# Shaping a helical minibinder against a SWIM-type domain protein

The target is a SWIM-type domain-containing protein from Pentapetalae, a large group of flowering plants, and the sequence used here may be just one domain of it.

Target sequence: MESLPSSSSNHHNHHHHRYRRLTPTQPLADRIFRALSHHLLLLHRRDTTFYVLGATCNVYTVTISTTPSCSCPDRTTPCKHILFVLIRVLGVSIDDTCLYRRRLRPRHLQRLLNLPISTEVLATSEVREMFHQLFSQQPKRSSPVIIKVSL

The binder is a 65-residue miniprotein with an N-terminal loop and two helices.

Starting binder sequence: NKTPGELSVDNPAKAHELLKQLHAFLKRQGFSKKYLKKIKKGVKEAYKKYMRVKAEVEAAEAAAQ

The predicted pose of the binder on its target:
């Protein structure tokens, strides 16, 4: 959108609201900051589901769908765990507007999920093996799962 | 006792780079100087972590030789 020649008149400079860039709110920026600065690790990926180890060693289940979700108690979406997966695992750029919307576009989602994931935050093989043993011990998929990795 | 660096292939240099990108992005978006100072403090802390982890790895490698 080309800017209007607004500087040459007595008009108020608020005439730029013909379009607005998506700007993150400060609470969302705070969550992105935490997603980048907190010690979070990827344990495992199963299709669209990502298992994330938090700093307290609890495991959070993040599902990357058109309406991303997480098993963490934070009712705000996207939570830091969703943002961690999008940015650090799937490589979404910080300025990508998909971080600031509640829904992901289906084509964008397909592209993200078909790309190789980043391994820079992948937990070590020892930690991942501990997770898989605990995960395989879950008797049913239907159980609410609270998994804590013992370190 | 294991440290976070021992639990992952975590790359503190990447976290530092991403936080710098966040700071630059928020500056372009017109966030207040006060808020940007908070984010810049986080960038500095990420750099300190990167340098600490790098020094620890180099010391461990030297001790193993």
């Amino acid at each position: 959108m080309e800017s209007l020649p607004s500087s040459s008149s007595n008009h108020h400079n608020h005439h730029h609201h013909r379009y607005r860039r998506l700007t993150p709110t400060q609470p969302l920026a705070d969550r992105i900051f935490r997603a980048l600065s907190h010690h979070l690790l990827l344990l495992h990926r199963r299709d669209t589901t990502f298992y994330v180890l938090g700093a307290t060693c609890n495991v959070y289940t993040v599902t990357i769908s058109t309406t991303p979700s997480c098993s963490c108690p934070d009712r705000t979406t996207p939570c830091k765990h969703i943002l961690f997966v999008l940015i650090r695992v799937l490589g979404v750029s910080i300025d990508d507007t998909c971080l600031y919307r509640r829904r992901l576009r289906p084509r964008h989602l397909q592209r993200l999920l078909n790309l190789p994931i980043s391994t820079e935050v992948l937990a070590t093989s020892e930690v991942r093996e501990m997770f898989h043993q605990l995960f395989s011990q879950q008797p049913k998929r239907s159980s609410p799962v609270i998994i804590k990795v013992s370190l | 006792n294991k440290t976070p660096g021992e639990l992952s292939v975590d790359n503190p240099a990447k976290a530092h780079e991403l936080l710098k990108q966040l700071h630059a992005f928020l500056k372009r978006q017109g966030f207040s100087k006060k808020y940007l100072k908070k984010i810049k403090k986080g960038v500095k802390e990420a750099y300190k972590k990167y340098m600490r982890v790098k020094a620890e790895v180099e010391a461990a490698e030297a001790a193993a030789q």

The site centers on a target helix bearing Ala29, Asp30, Ile32, Phe33, Leu36 and Ser37. Nearby are the target's Pro24, Ile94 and Tyr100 on one side, and His39, Leu41, Arg88 and the stretch around Glu120 on the other. Both binder helices lie against the central helix, while the N-terminal loop reaches toward the target's His39 and Thr124.

All structures and outcomes here are computed, and no change in binding has been measured at the bench. Each design is made from and compared with the template, meaning the best design so far, which is initially the starting binder. Substitutions are always in the binder.

## The N-terminal loop and the first helix

The first design combines Glu6Asp with Leu18Ile. Glu6 only grazes the target's Thr124, whereas Leu18 rests against its Leu36 and Arg88. The calculation is indifferent to the pair, so the template stays. Asp6 finds no lasting partner, and Ile18 keeps the target's Leu36 while trading Arg88 for Ile94. The binder's Leu7 also loses its backbone hydrogen bond to the target's Thr124. Position 18 seems able to take a differently branched hydrophobic side chain.

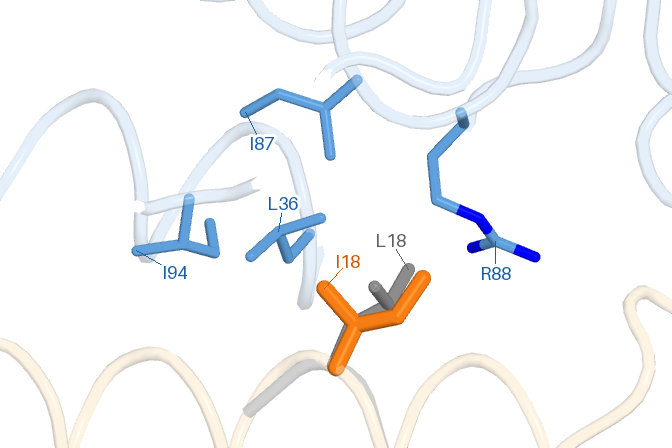
Leu18Ile beside the target's Leu36, Ile87, Arg88 and Ile94, with the old side chain in gray, the new one in orange and target residues in blue. These views use one predicted model apiece and draw its polar contacts as dashes; a bond that most other predictions lack is treated as absent in the text.

Next come Val9Ala and Gln21Met. Val9 lies against the target's Leu122 and shares a backbone hydrogen bond with it, while Gln21 brushes the target's Ile94. This design is neither favored nor disfavored. Ala9 has no persistent contact, and Met21 is as marginal as the glutamine was. Since the link to the target's Leu122 disappears without a net penalty, it probably contributes little.

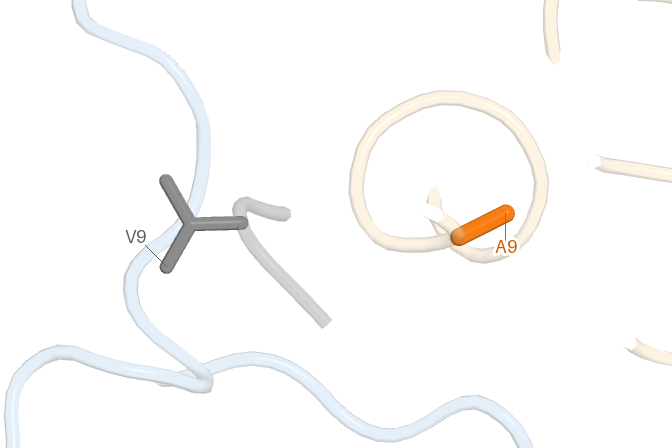
Val9Ala, with the old binder laid onto the new pose and no target residue close enough to be drawn.

Ala15Gly removes a methyl group that lightly touches the target's Leu36 and Arg88. The calculation finds little to choose between this design and the template. Gly15 keeps only a glancing contact with Arg88. Glycine usually destabilizes a helix, but no cost shows here, and the methyl appears dispensable.

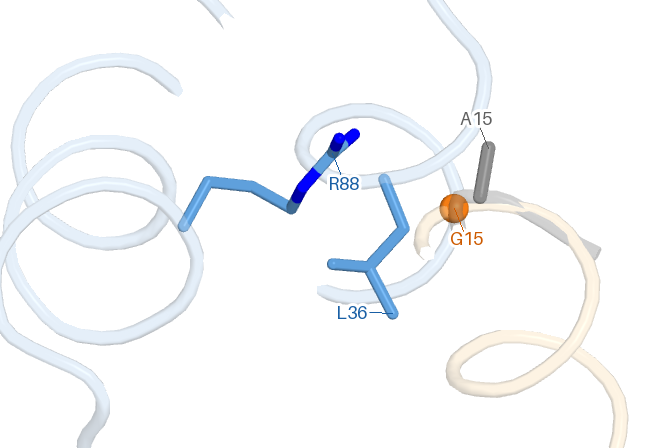
Ala15Gly near the target's Leu36 and Arg88.

## The central target helix and its flanks

Pro4Asn is paired with Leu22Pro. Pro4 sits against the target's His39, and the binder's Leu22 nestles among the target's Ile32, Phe33 and Leu36. The design is strongly disfavored by the calculation. No reliable binding mode emerges, so there are no new contacts to read. Pro22 is the likelier culprit, since proline lacks the amide hydrogen a helix needs and cannot fill the leucine's space, though the two substitutions are not separated.

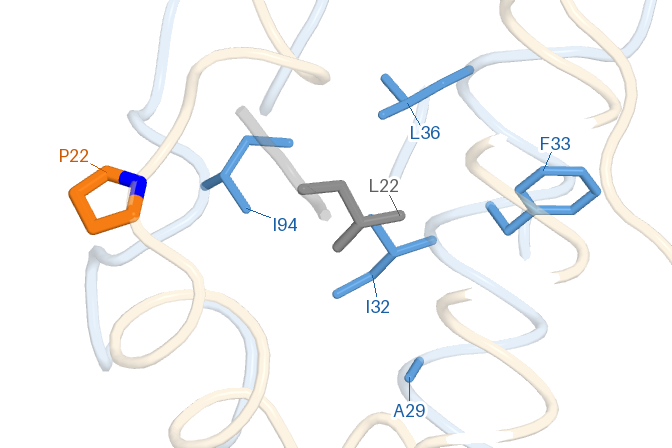
Leu22Pro, laid onto the template's pose, among the target's Ala29, Ile32, Phe33, Leu36 and Ile94.

Another design carries Leu7Met and Leu26Lys. Leu7 contacts the target's Val127 and Leu151 and makes the backbone bond to Thr124, while Leu26 covers the target's Ala29. The calculation heavily disfavors the combination and cannot place the binder with confidence. Methionine is a mild replacement for leucine, whereas lysine brings a charge to a nonpolar contact. I therefore suspect position 26, without being able to exclude position 7.

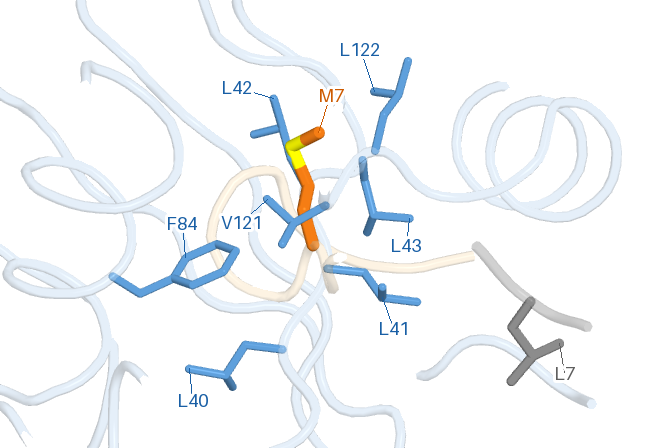
Leu7Met, laid onto the template's pose, near the target's Leu40, Leu41, Leu42, Leu43, Phe84, Val121 and Leu122.

Ser8Thr and Leu19Tyr alter a loop residue that touches the target's Leu41 and a helix residue that fits against its Phe33, Leu36 and Ser37. Together they are disfavored by a wide margin. Thr8 makes no sustained contact. Tyr19 still meets the target's Phe33 and Leu36, and even hydrogen-bonds to the Phe33 backbone, but it loses Ser37, and several contacts of the binder's loop go too. A rigid ring may fit this spot less well than leucine, and the new hydrogen bond does not rescue the design.

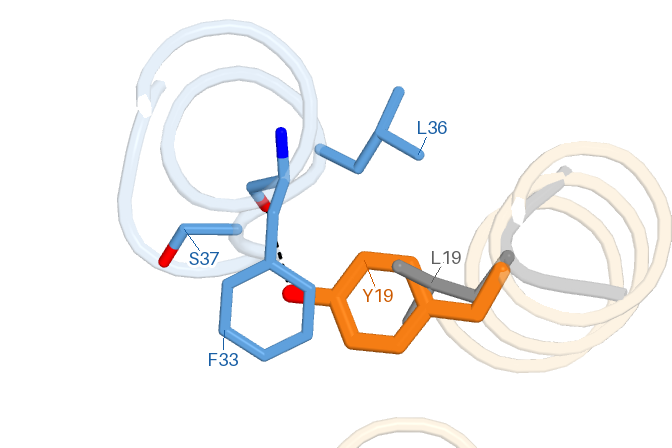
Leu19Tyr against the target's Phe33, Leu36 and Ser37.

Val9Phe comes with Tyr35Lys. Val9 is the partner of the target's Leu122, while Tyr35, in the second helix, lies over the target's Gln26, Ala29 and Asp30 and hydrogen-bonds to Asp30. By the calculation, this design is about level with the template. The pose shifts, however, and Lys35 retains only Gln26. Phe9 moves to the target's Ser37, the binder's Leu7 reaches the target's Phe33, and Ser8 forms a backbone bond with Ser37. These gains may offset the losses, so I would not conclude that Tyr35 is idle.

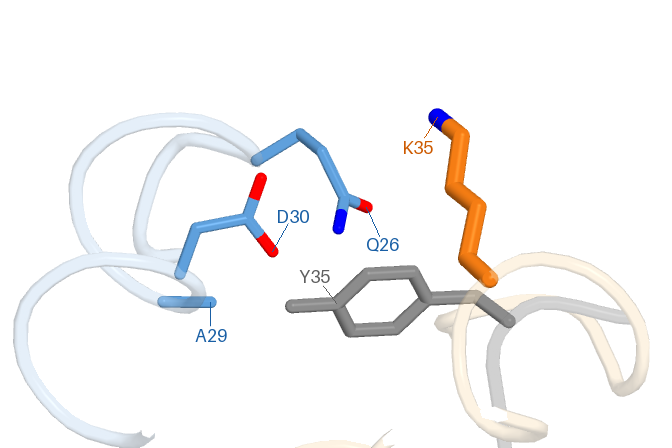
Tyr35Lys beside the target's Gln26, Ala29 and Asp30.

## Around the target's His39, Arg88 and Glu120

Val9Glu, made alone, puts an acid in place of the valine that meets the target's Leu122. The calculation shows no preference, and the template is kept. Glu9 merely skims Leu122. With small, aromatic and charged residues all accepted in these designs, position 9 looks permissive.

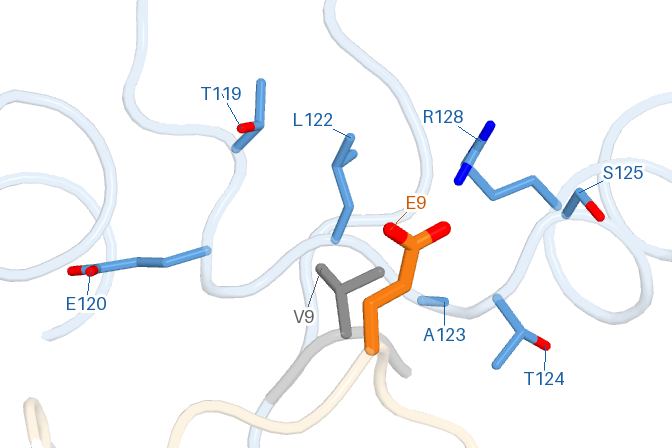
Val9Glu near the target's Thr119, Glu120, Leu122, Ala123, Thr124, Ser125 and Arg128.

The next pair is Asp10Glu and Ala46Phe. Asp10 forms a salt bridge with the target's Arg88, and Ala46, in the second helix, has no regular contact with the target. This design is favored by the calculation and becomes the template. Glu10 gives up the salt bridge and lies against the target's Leu41, Phe46 reaches the target's Ser37, and the binder's Asn11 gains a contact with the target's Glu120. The ring plausibly covers surface that alanine could not reach, but the longer acid may also help reseat the start of the first helix. Neither substitution can be credited alone.

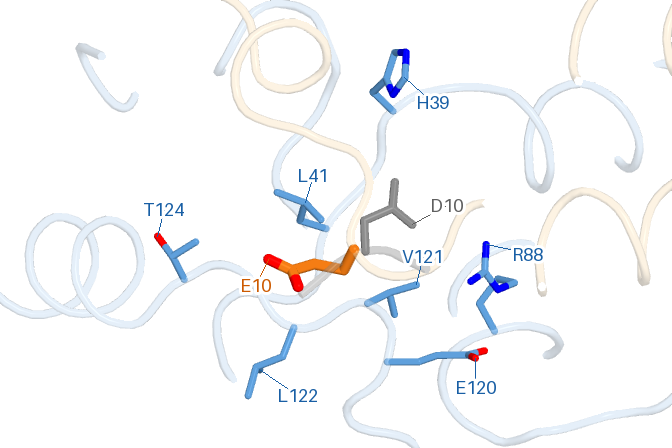
Asp10Glu among the target's His39, Leu41, Arg88, Glu120, Val121, Leu122 and Thr124.

On this template, Ala15Trp is combined with Phe46Thr. Ala15 sits at the fringe of the target's Leu36 and Arg88, and Phe46 leans on its Ser37. The calculation disfavors the design, which is dropped. Trp15 hydrogen-bonds to the backbone of the target's Leu36 and presses against Ser37 and Arg88. Thr46 still touches Ser37, but the binder's Asn11 loses the target's Glu120. The indole may be too bulky, or threonine may cover too little surface, and the contacts do not decide between these readings.

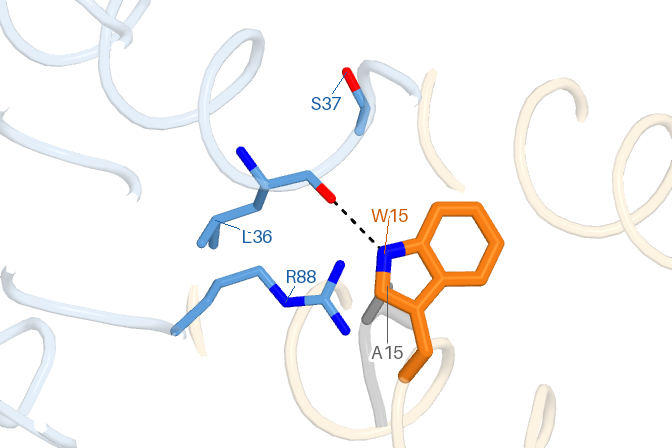
Ala15Trp beside the target's Leu36, Ser37 and Arg88.

Pro12Tyr replaces a residue early in the first helix that has no consistent target partner. The substitution is favored by the calculation, and the template now carries it along with Glu10 and Phe46. Tyr12 hydrogen-bonds to the target's His39. In the binder's loop, Leu7 settles against the target's His39 and Leu41, and Pro4 reaches its Leu151. Here the gain belongs to a single substitution. Tyrosine probably has the reach to present a polar group to the histidine, although removing proline may also help the neighboring loop settle.

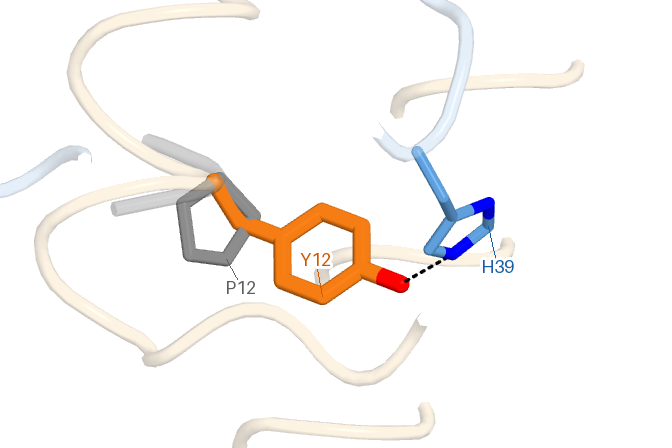
Pro12Tyr and the target's His39.

## The patch around the target's Pro24 and Ile94

Gln21Glu adds a negative charge to a side chain that just reaches the target's Ile94. The calculation treats the design as equivalent, and the template stands. Glu21 touches Ile94 just as faintly. Taken with the earlier methionine, this suggests a position too peripheral for its chemistry to matter much.

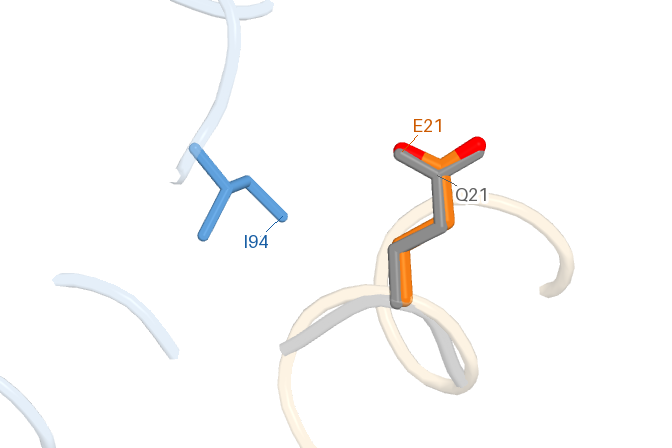
Gln21Glu near the target's Ile94.

Phe25Tyr adds a hydroxyl to a ring seated among the target's Pro24, Ile94, Asp95 and Tyr100. It is neither favored nor disfavored by the calculation. Tyr25 keeps the same neighbors and gains no hydrogen bond, so the hydroxyl seems to be accommodated without contributing.

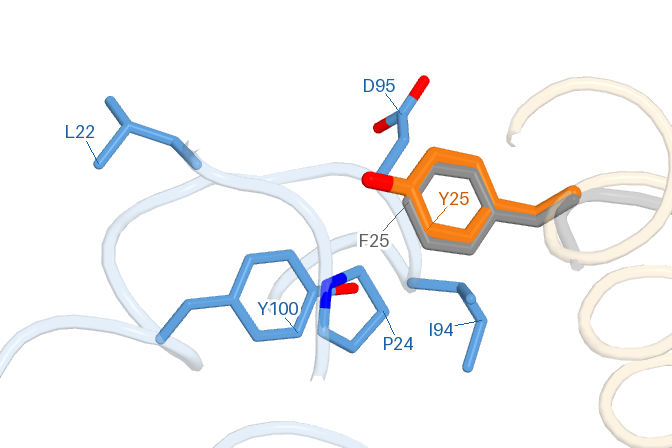
Phe25Tyr among the target's Leu22, Pro24, Ile94, Asp95 and Tyr100.

Leu19Trp and Phe25Ile change both the leucine facing the target's Phe33, Leu36 and Ser37 and the ring in the Pro24 patch. The calculation disfavors this design sharply. Trp19 holds on to Phe33 alone, and Ile25 keeps the target's Ile94 and Asp95 but loses Pro24 and Tyr100. The binder's Leu22 also parts from the target's Leu36. As with tyrosine, a large ring at position 19 accompanies a steep decline, perhaps here by wedging the helices apart. The shorter, β-branched Ile25 may share the blame.

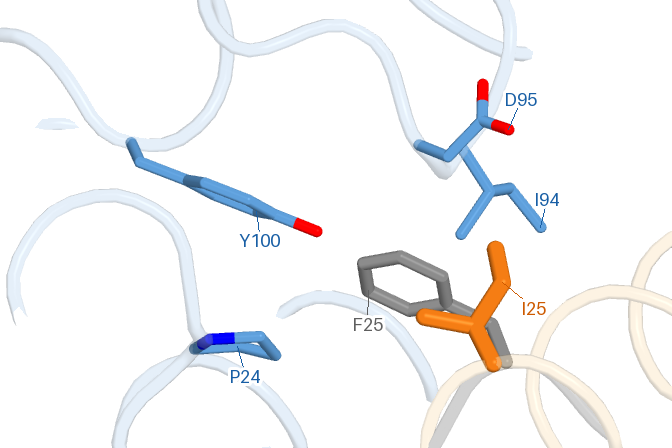
Phe25Ile beside the target's Pro24, Ile94, Asp95 and Tyr100.

Leu18Tyr is then made with Phe25Met. In this template Leu18 touches the target's Leu36, and Phe25 spans its Pro24, Ile94, Asp95 and Tyr100. The calculation comes out roughly even, leaving the template in place. Met25 retains only Pro24 and Ile94, but Tyr18 spreads across the target's Leu36, Ile87, Arg88 and Ile94, and the binder's Arg28 forms a salt bridge with the target's Asp95. Gains and losses may cancel. In this setting at least, position 25 need not be aromatic.

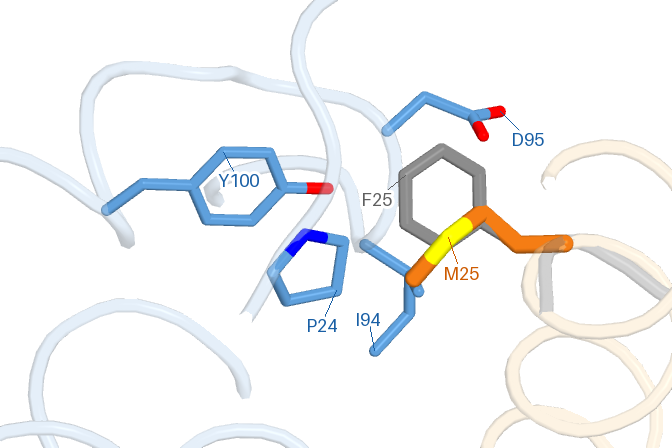
Phe25Met beside the target's Pro24, Ile94, Asp95 and Tyr100.

## The rim of the interface

Ser8Ala and Ala15Leu involve residues with only fleeting contacts, Ser8 with the target's Glu120 and Ala15 with its Leu36 and Arg88. The calculation favors neither the design nor the template. Ala8 has no stable partner, while Leu15 makes fuller contact with Leu36 and Arg88. The binder's Leu7 meanwhile leaves the target's His39 and Leu41 for Glu120. Position 15 apparently has room for leucine, but filling it brings no net predicted gain in this pair.

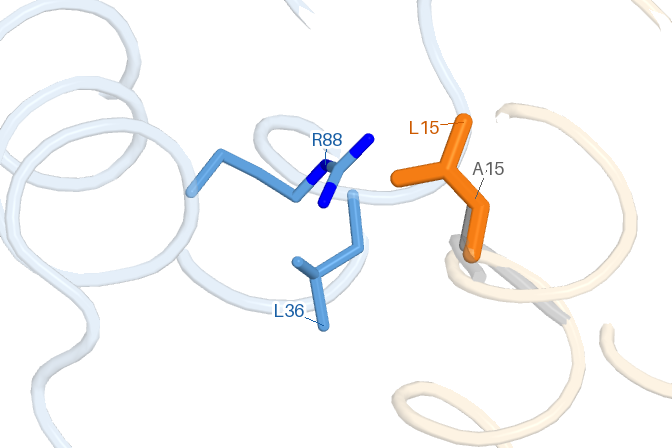
Ala15Leu against the target's Leu36 and Arg88.

Glu6Ala is paired with Val43Leu. Glu6 grazes the target's His39 and Leu41, and Val43 lies at the edge of its Phe33. The calculation registers no real change, so neither is kept. Both new side chains remain on the margins of the same partners, which probably explains the small effect. The binder's Gln29 loses its hydrogen bond to the target's Thr23 without evident cost.

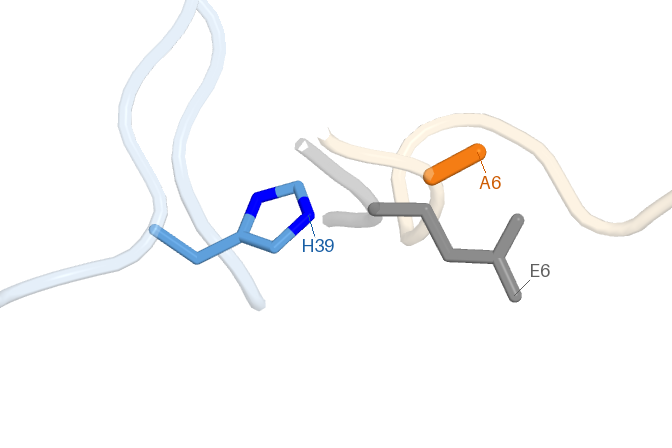
Glu6Ala near the target's His39.

## The assembled interface

The best design overall carries Asp10Glu, Pro12Tyr and Ala46Phe. The calculation strongly favors it over the starting binder, and its interface is predicted with confidence.

Final binder sequence: NKTPGELSVENYAKAHELLKQLHAFLKRQGFSKKYLKKIKKGVKEFYKKYMRVKAEVEAAEAAAQ

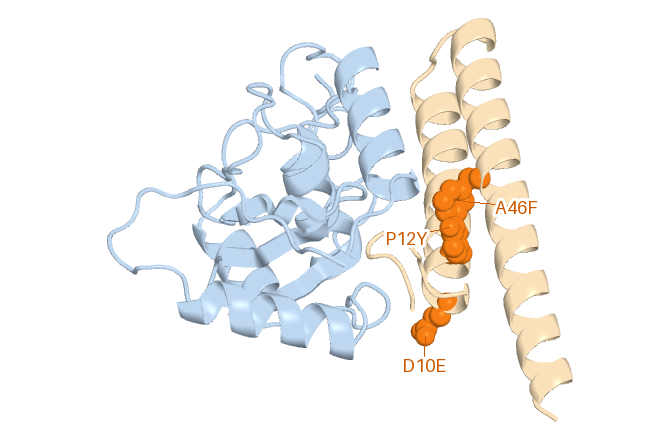
The whole final complex, with the target in pale blue, the binder in pale orange and the side chains that differ from the start as orange spheres.

The predictions favor a nonpolar face on the binder's first helix. Leu19 and Leu22 cover the target's Phe33 and Leu36, Leu26 covers its Ala29, and Phe25 fills the patch by its Pro24 and Ile94. Leucine is the best-supported choice at 19, 22 and 26. Position 25 accepts tyrosine, or methionine alongside Tyr18, and position 18 takes hydrophobic side chains of varied shape. Next to this core, the binder's Phe31 and Tyr35 lie around the target's Gln26, with Tyr35 hydrogen-bonding to its Asp30.

The predicted gains come at the edge of the core. The clearest is Tyr12, which offers a hydrogen bond to the target's His39. Glu10 and Phe46 are favored as a pair, and in the final model they meet the target's Glu120 and Ser37, respectively. Binder positions 6, 9 and 21 look forgiving, and position 15 accepts glycine, alanine or leucine.

The predictions argue against proline at 22, lysine at 26 and large aromatics at 19, and call for caution with Trp15, Ile25 and Thr46. Each of these was tested only alongside another substitution, so the individual blame remains an inference.